A proline in a surface loop, flanked by an aspartate and a valine, marks the site considered here. It belongs to the target, a bacterial VapC family toxin from a type II toxin-antitoxin system, and the binder is a 93-residue miniprotein. All structures and binding outcomes below come from computation rather than measurement.

Target sequence: MKYLLDTHILIWWAENNKKLKPKYKEIIADPVNMIFISVVSVWEVIIKTKLKKIRLKTSIEKIIERYGFHILDIRIDHVLELNKLKDYHKDPFDRLLITQSKVEDLTLLTDDKLINQYFKRNI

Starting binder sequence: SLPRRLLGLDSPAFHAEVKREVRSAASLLEAKRRLAALFRKYKVLGVDANSEGVFRRRKEGAGAEGDEPLSEEEEAFLARFMARAERAWESAR

A model of the two together, with the target as the first chain:
């Protein structure tokens, strides 16, 4: 299975934070799953670190390398897809993650109910 | 990129055994030992590199001097696999 992590899921994984639900830990820890990290999330982590809203013990790039996560670059088709995205969610980082997941056919791993409305997966 | 046979991760049986053996292990050392045995059982490492571009490892009866080292790619794969498996073991505590 191919998953794209939202930024909070990535941060909670990196922190080994109890807020990360057991089912998400299981998905990310399973070495058969392909885990993607968007440059968008790396950018947001850098912002939050500079604002002192988070402090990771290990740099985000070392976490990505250690766990074999795949970096997903931003492409123009990801950005253009924003023109089609309904306005349920306002955060530009999250909106771009949503379009990237749609264009690249990745399952966006998130506990945000507004984000999940874009995929009709409230099971 | 890694050969698909080395990434024999498309086997549901291998996947299920990894989860079971890691979660039930009494120590991290035991979890790692069990994973090494599963790698051997499913030929995750040591599959023939000649037929599919899959890298060779240890042959039955070859002895330590007949073993070929893992490539940098294979070593990185194993390290990444073990890092995620360690997190799975910790989470099962």
């Amino acid at each position: 299975m191919k998953y794209l992590l939202d930024t909070h899921i990535l941060i909670w994984w990196a922190e080994n934070n109890k807020k990360l639900k057991p089912k998400y830990k299981e998905i990310i820890a399973d070495p058969v799953n392909m885990i993607f990290i968007s440059v968008v999330s790396v950018w947001e982590v850098i912002i939050k670190t500079k604002l002192k809203k988070i402090r990771l013990k290990t740099s985000i790039e070392k976490i990505i390398e250690r766990y074999g996560f795949h970096i997903l670059d931003i492409r123009i088709d990801h950005v253009l897809e924003l023109n089609k995205l309904k306005d349920y969610h306002k955060d530009p980082f999250d909106r771009l993650l949503i379009t990237q997941s749609k264009v690249e056919d990745l399952t966006l791993l998130t506990d945000d109910k507004l984000i999940n409305q874009y995929f009709k997966r409230n099971i | 990129s890694l050969p698909r046979r080395l990434l024999g991760l498309d086997s549901p049986a291998f996947h299920a055994e990894v989860k079971r053996e890691v979660r039930s292990a009494a120590s991290l050392l035991e979890a790692k030992r069990r994973l090494a045995a599963l790698f051997r059982k499913y030929k995750v490492l040591g599959v023939d590199a000649n037929s599919e571009g899959v890298f060779r490892r240890r042959k039955e009866g070859a002895g330590a001097e007949g073993d070929e080292p893992l490539s940098e790619e294979e070593e990185a794969f194993l390290a990444r696999f073990m890092a995620r498996a360690e997190r799975a073991w910790e989470s099962a505590r």

The proline is the target's P31. Binder helix 4 presents R80, F81, A83, R84 and R87 to this loop and the nearby helices, while in helix 2, H15 meets the loop and R23 pairs with the target's E26. Each trial makes a replacement in the parent, the best binder so far, and is judged against it.

Trial 1 makes F81→V. Should it be adopted, the target is predicted to be held more weakly. The parent's phenylalanine rests against the target's P31, whereas the valine variant cannot be placed reliably on the target. A short, branched side chain probably cannot cover the proline as an aromatic ring does. F81 stays.

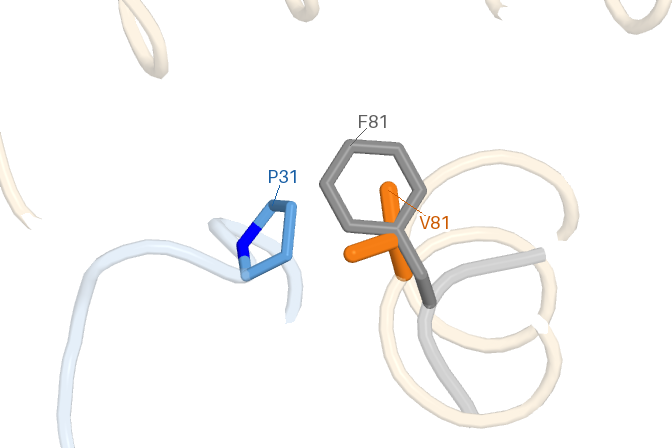
F81→V laid onto the parent's pose, with the old side chain gray, the new one orange and target residue P31 blue. In every panel, a dashed line is a polar contact in that particular model; only those that persist from model to model count as bonds in the text.

In trial 2, the R84→M variant's predicted engagement with the target fades. R84 hydrogen-bonds to the target backbone at I28, D30 and N33, and lies against A29, P31 and Y67. Methionine is also long and flexible but has no side-chain hydrogen-bond donor, which may be why no dependable binding arrangement emerges. The arginine is kept.

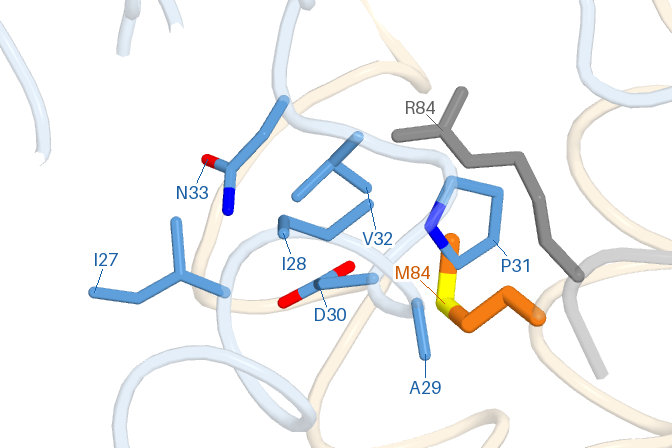
R84→M laid onto the parent's pose, beside target residues I27 through N33.

The A88→L variant of trial 3 is expected to bind the target better. Alanine at this helix 4 position only grazes the target's A29, while leucine settles against both A29 and E26. The larger nonpolar group appears to fill space left open beside the target helix. This variant becomes the parent.

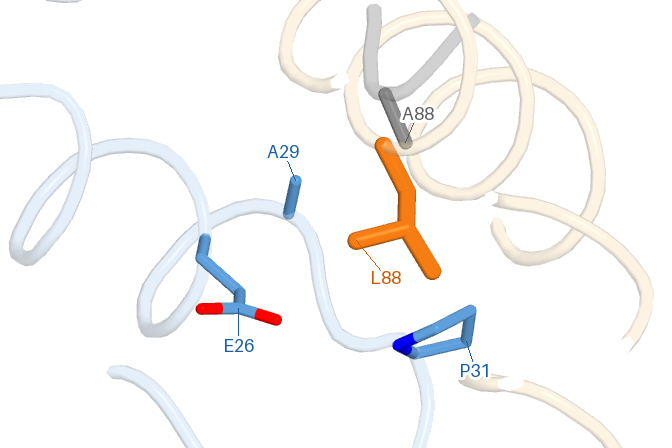
A88→L with target residues E26, A29 and P31.

In trial 4 the binder is altered by H15→A, and its modelled grip tightens. Both side chains touch the target's V32, and the histidine's hydrogen bond to target D30, seen in the starting design, is already absent in this parent. Elsewhere, binder R80 loses contact with target Y67. These contacts do not explain the gain, although alanine's preference for helices may contribute. A15 is carried forward with L88.

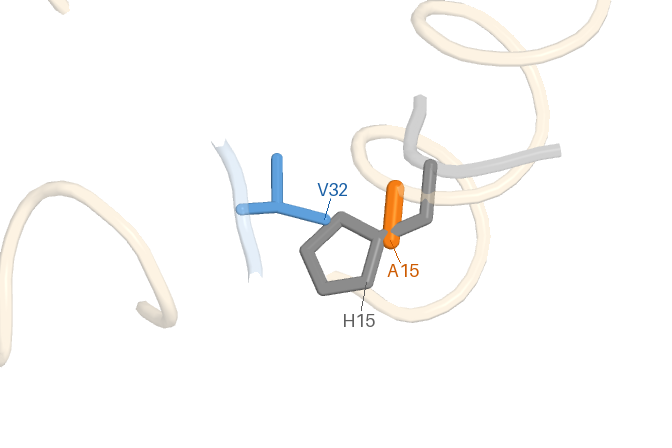
H15→A next to target residue V32.

Trial 5 gives the F81→D variant, predicted to associate far less readily than the parent. The ring that covered the target's P31 is gone, and no convincing complex forms. Aspartate is small and costly to remove from water. Taken with the valine result, this suggests that the proline needs a broad, nonpolar partner.

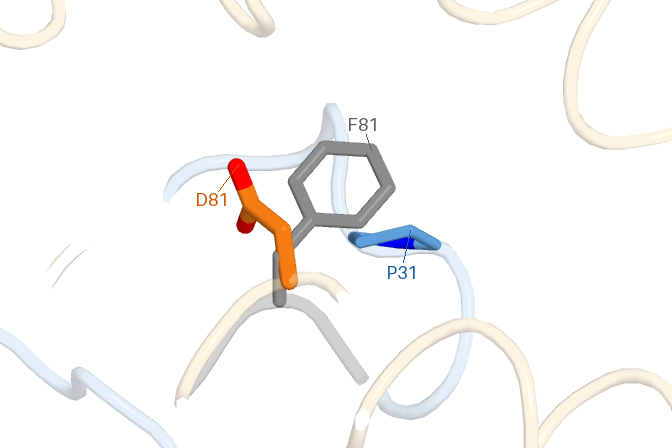
F81→D laid onto the parent's pose, near target residue P31.

Once L7→F is introduced in trial 6, the binder is computed to be about as tight as before. Position 7 lies in helix 1, where neither leucine nor phenylalanine keeps a lasting contact with the target. The added ring presumably has nothing to engage, and the parent stands.

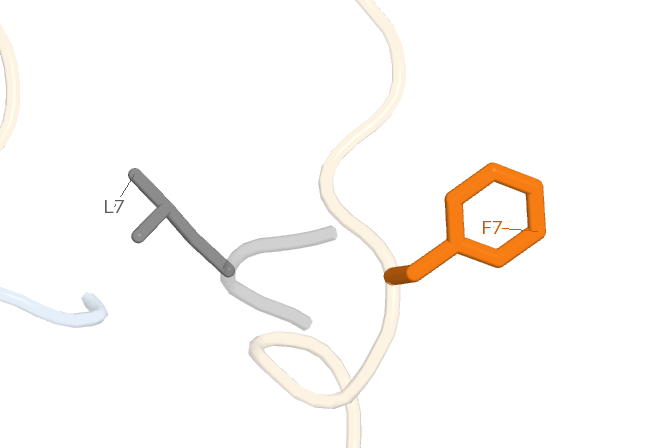
L7→F with the parent laid onto the variant's pose and no target residue close enough to draw.

Should R80→K be adopted, as in trial 7, the predicted hold on the target will be far weaker. R80 donates a hydrogen bond to the backbone of target E65 and leans on G68, but with lysine the binder finds no well-defined position. Keeping the positive charge is evidently not enough to preserve the modelled interface, so the replacement is set aside.

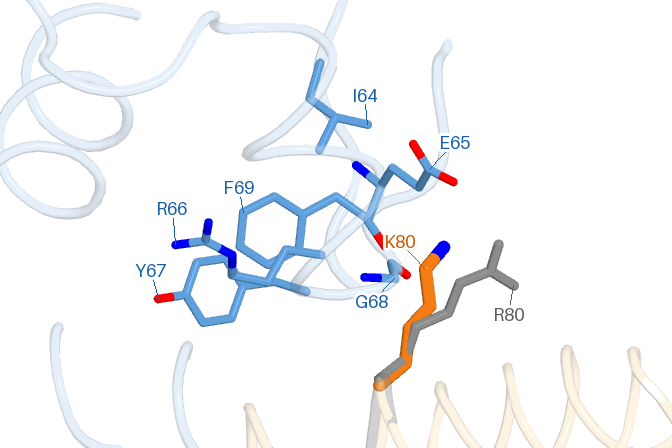
R80→K laid onto the parent's pose, alongside target residues I64 through F69.

In trial 8, the R84→V variant's computed engagement falls sharply. No reliable complex remains to compare with the parent's, in which arginine bonds to the backbone in and just before the target's P31 loop. Valine lacks both the reach and the donor groups, so, like methionine, it probably leaves those backbone atoms without a partner on the binder.

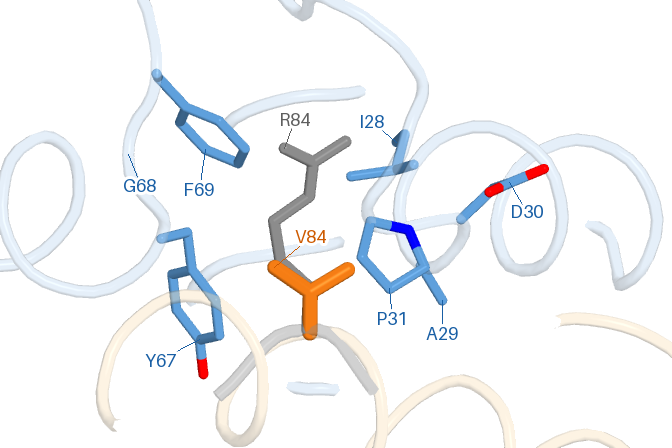
R84→V with target residues I28 through P31 and Y67 through F69.

The V18→W variant of trial 9 is predicted to bind worse. From helix 2, valine touches the target's P31, and tryptophan reaches A29 as well. Other contacts appear: binder K19 meets target D30, binder F77 meets P31, and binder R84 bonds to the backbone of target Y67. However, the binder's F14 and A15 leave target V32, and R84 leaves P31. The bulky ring seems to disturb the surrounding fit by more than the new contacts repay, and V18 stays.

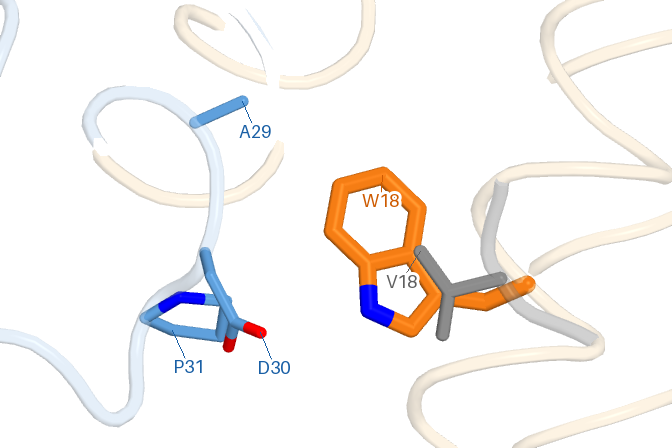
V18→W with the parent laid onto the variant's pose, showing target residues A29, D30 and P31.

Trial 10 alters the binder by L88→I, and its predicted grip loosens greatly. Both isomers contact the target's A29, although the neighboring binder residue R87 loses its hydrogen bond to target Y67. Isoleucine branches closer to the backbone and may fit less comfortably in this helix, but the contacts alone hardly account for so large a loss. Leucine is retained.

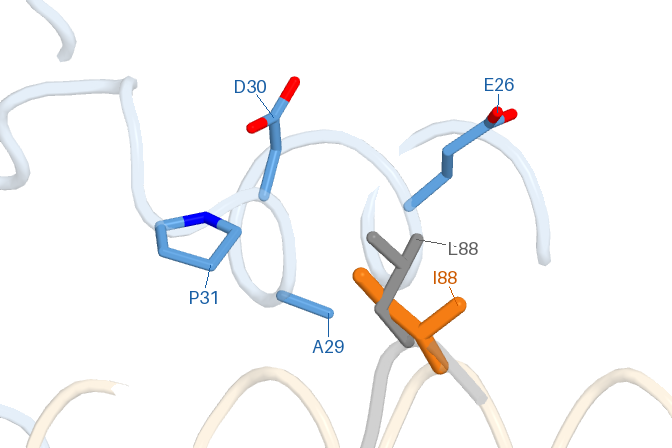
L88→I facing target residues E26, A29, D30 and P31.

The R80→S variant, in trial 11, is expected to associate about as readily as the parent. Serine gives up the bond to the target's E65 backbone and the contact with G68, and touches Y67 instead. That hydrogen bond therefore looks dispensable, and its loss cannot by itself explain why lysine fares so poorly. With no clear gain, the parent keeps R80.

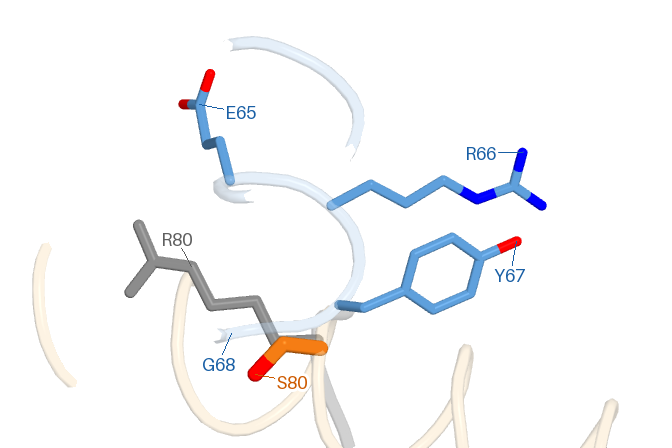
R80→S beside target residues E65 through G68.

Once R4→K is introduced in trial 12, modelled binding is neither appreciably tighter nor weaker. R4 sits in a binder loop and only brushes the target's M34, while lysine makes no persistent contact. So marginal a contact probably contributes little, and the parent is unchanged.

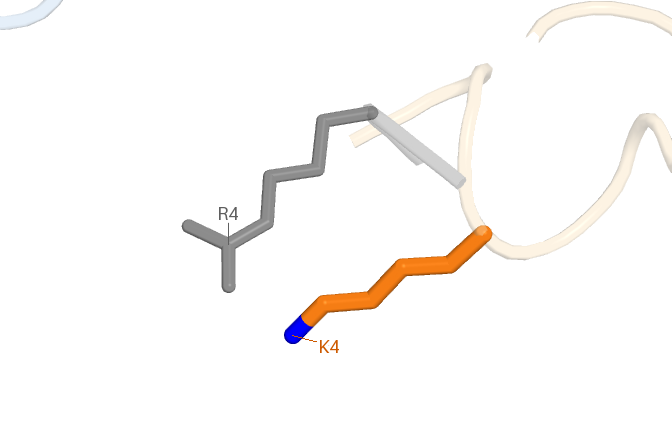
R4→K with the parent laid onto the variant's pose and no target residue within drawing distance.

Trial 13 makes L88→H. Should it be adopted, the target is expected to be held far more weakly. Leucine lies against the methyl group of target A29, whereas the histidine variant has no settled placement. A flat, polar ring is plausibly a poor match for that surface. Since alanine and isoleucine also trail leucine, size and shape appear to matter along with nonpolar character.

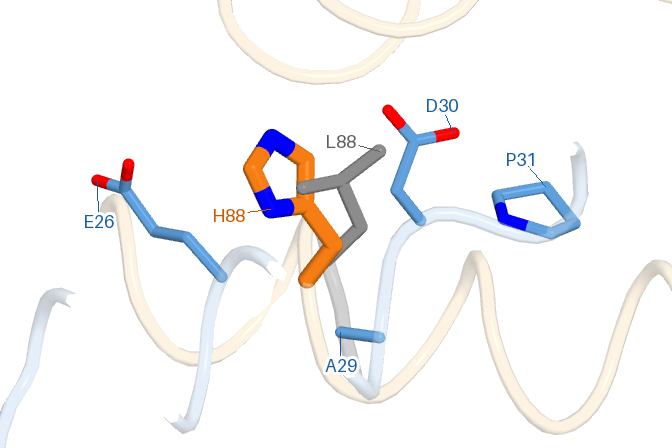
L88→H with target residues E26, A29, D30 and P31.

In trial 14, the R87→I variant's predicted engagement intensifies greatly. Arginine touches the target's W13 and hydrogen-bonds to N16 and Y67. Isoleucine forfeits those bonds but nestles among W13, K25, A29 and Y67. These target residues offer aromatic rings, a methyl group and the hydrocarbon stem of a lysine, a setting that probably suits a compact nonpolar group better than a charged one. I87 joins A15 and L88 in the new parent.

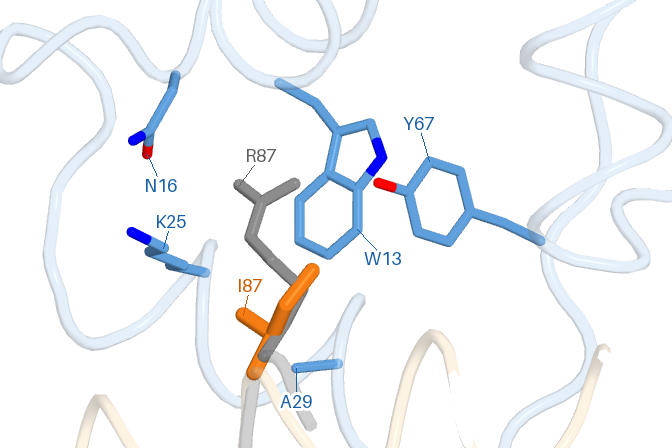
R87→I among target residues W13, N16, K25, A29 and Y67.

Trial 15 gives the I87→W variant, computed to associate far less readily than the parent. Isoleucine's fit against the target's W13, K25, A29 and Y67 gives way to an uncertain binding arrangement. Tryptophan is also largely nonpolar, so the likely difficulty is that its rigid double ring exceeds the available room. I87 stays.

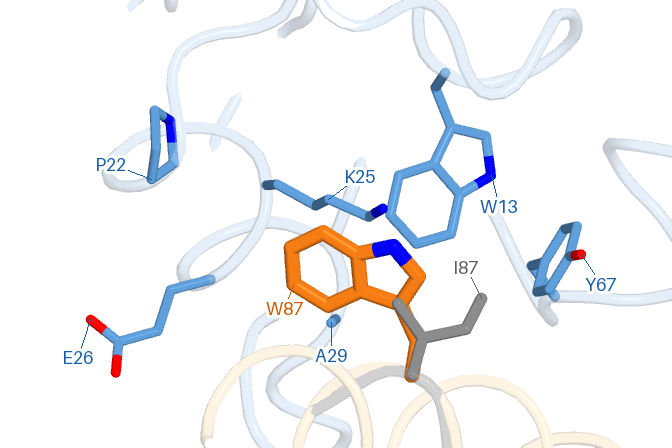
I87→W laid onto the parent's pose, with target residues including W13, K25, A29 and Y67.

In trial 16 the binder is altered by E90→R, and its predicted grip stays much as it was. Although position 90 belongs to helix 4, neither side chain engages the target consistently, which probably explains why even a charge reversal is tolerated. The replacement is not carried forward.

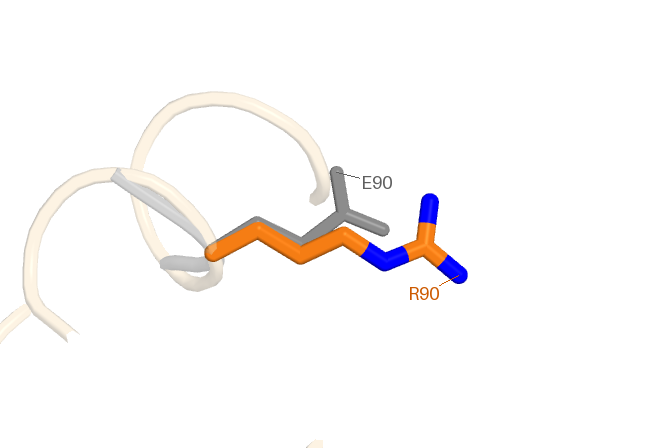
E90→R, with no target residue near enough to be shown.

The R84→Y variant of trial 17 is predicted to associate much less readily than the parent. Tyrosine contacts the target's A29, D30 and P31 and hydrogen-bonds to D30, but it does not reproduce arginine's network of backbone bonds, and the binder shifts. Binder L9 now meets P31, while binder R80 bonds to the backbone of target N33 and touches Y67. Meanwhile, F14 and A15 in helix 2 lose target V32, and V18 loses target P31. A hydroxyl group apparently cannot stand in for arginine's fan of donors.

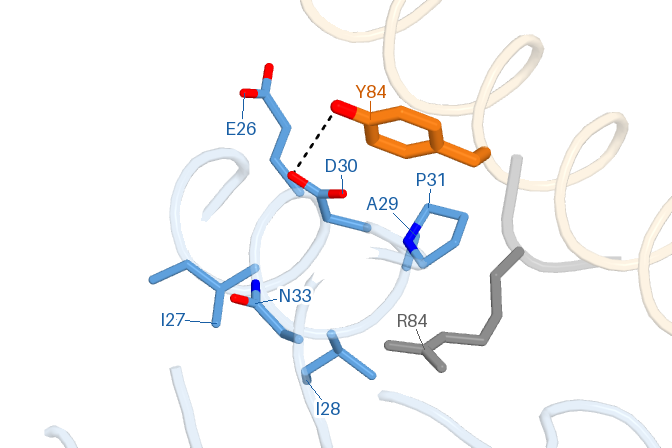
R84→Y beside target residues E26 through P31 and N33.

Once R84→E is introduced in trial 18, the design is expected to be a far weaker binder. No trustworthy complex is obtained. Arginine most likely donates its hydrogen bonds to the carbonyl oxygens of target I28, D30 and N33, and glutamate would confront them with negatively charged oxygens of its own. R84 is retained.

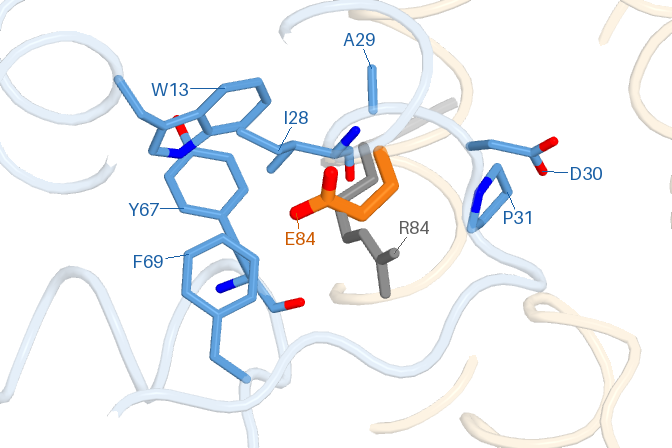
R84→E laid onto the parent's pose, with target residues W13, I28 through P31, Y67 and F69.

The best design overall carries H15→A, R87→I and A88→L. It is predicted to bind far better than the starting design, and its interface is modelled with confidence.

Final binder sequence: SLPRRLLGLDSPAFAAEVKREVRSAASLLEAKRRLAALFRKYKVLGVDANSEGVFRRRKEGAGAEGDEPLSEEEEAFLARFMARAEILWESAR

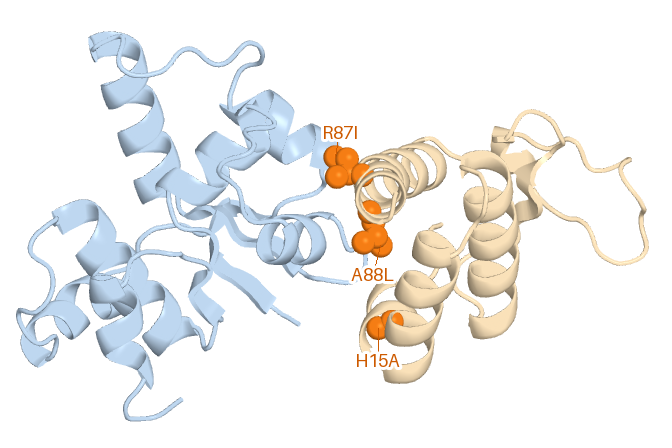
The whole final complex, with the target pale blue, the binder pale orange and the side chains that differ from the start as orange spheres.

For this target, the predictions favor a precise polar anchor surrounded by well-fitted nonpolar side chains, chiefly on binder helix 4. The anchor is R84, bonded to the target backbone at I28, D30 and N33, and methionine, valine, tyrosine and glutamate all fall short in its place. Around it, the preferred binder residues are phenylalanine at 81 over the target's P31 and V32, isoleucine at 87 against the target's W13, K25, A29 and Y67, and leucine at 88 on A29. Helix 2 completes the modelled interface: F14, a small alanine at 15 and a modest valine at 18 cover the target loop, while K19 and R23 form salt bridges with target E26.

The same predictions argue against small or charged groups at binder position 81, tryptophan's bulk at 18 or 87, and isoleucine or histidine at 88. Position 80 accepts arginine or serine but not lysine, a reminder that a chemically conservative replacement need not be a safe one. At positions 4, 7 and 90, which have little or no contact with the target, the replacements tried leave predicted binding about the same.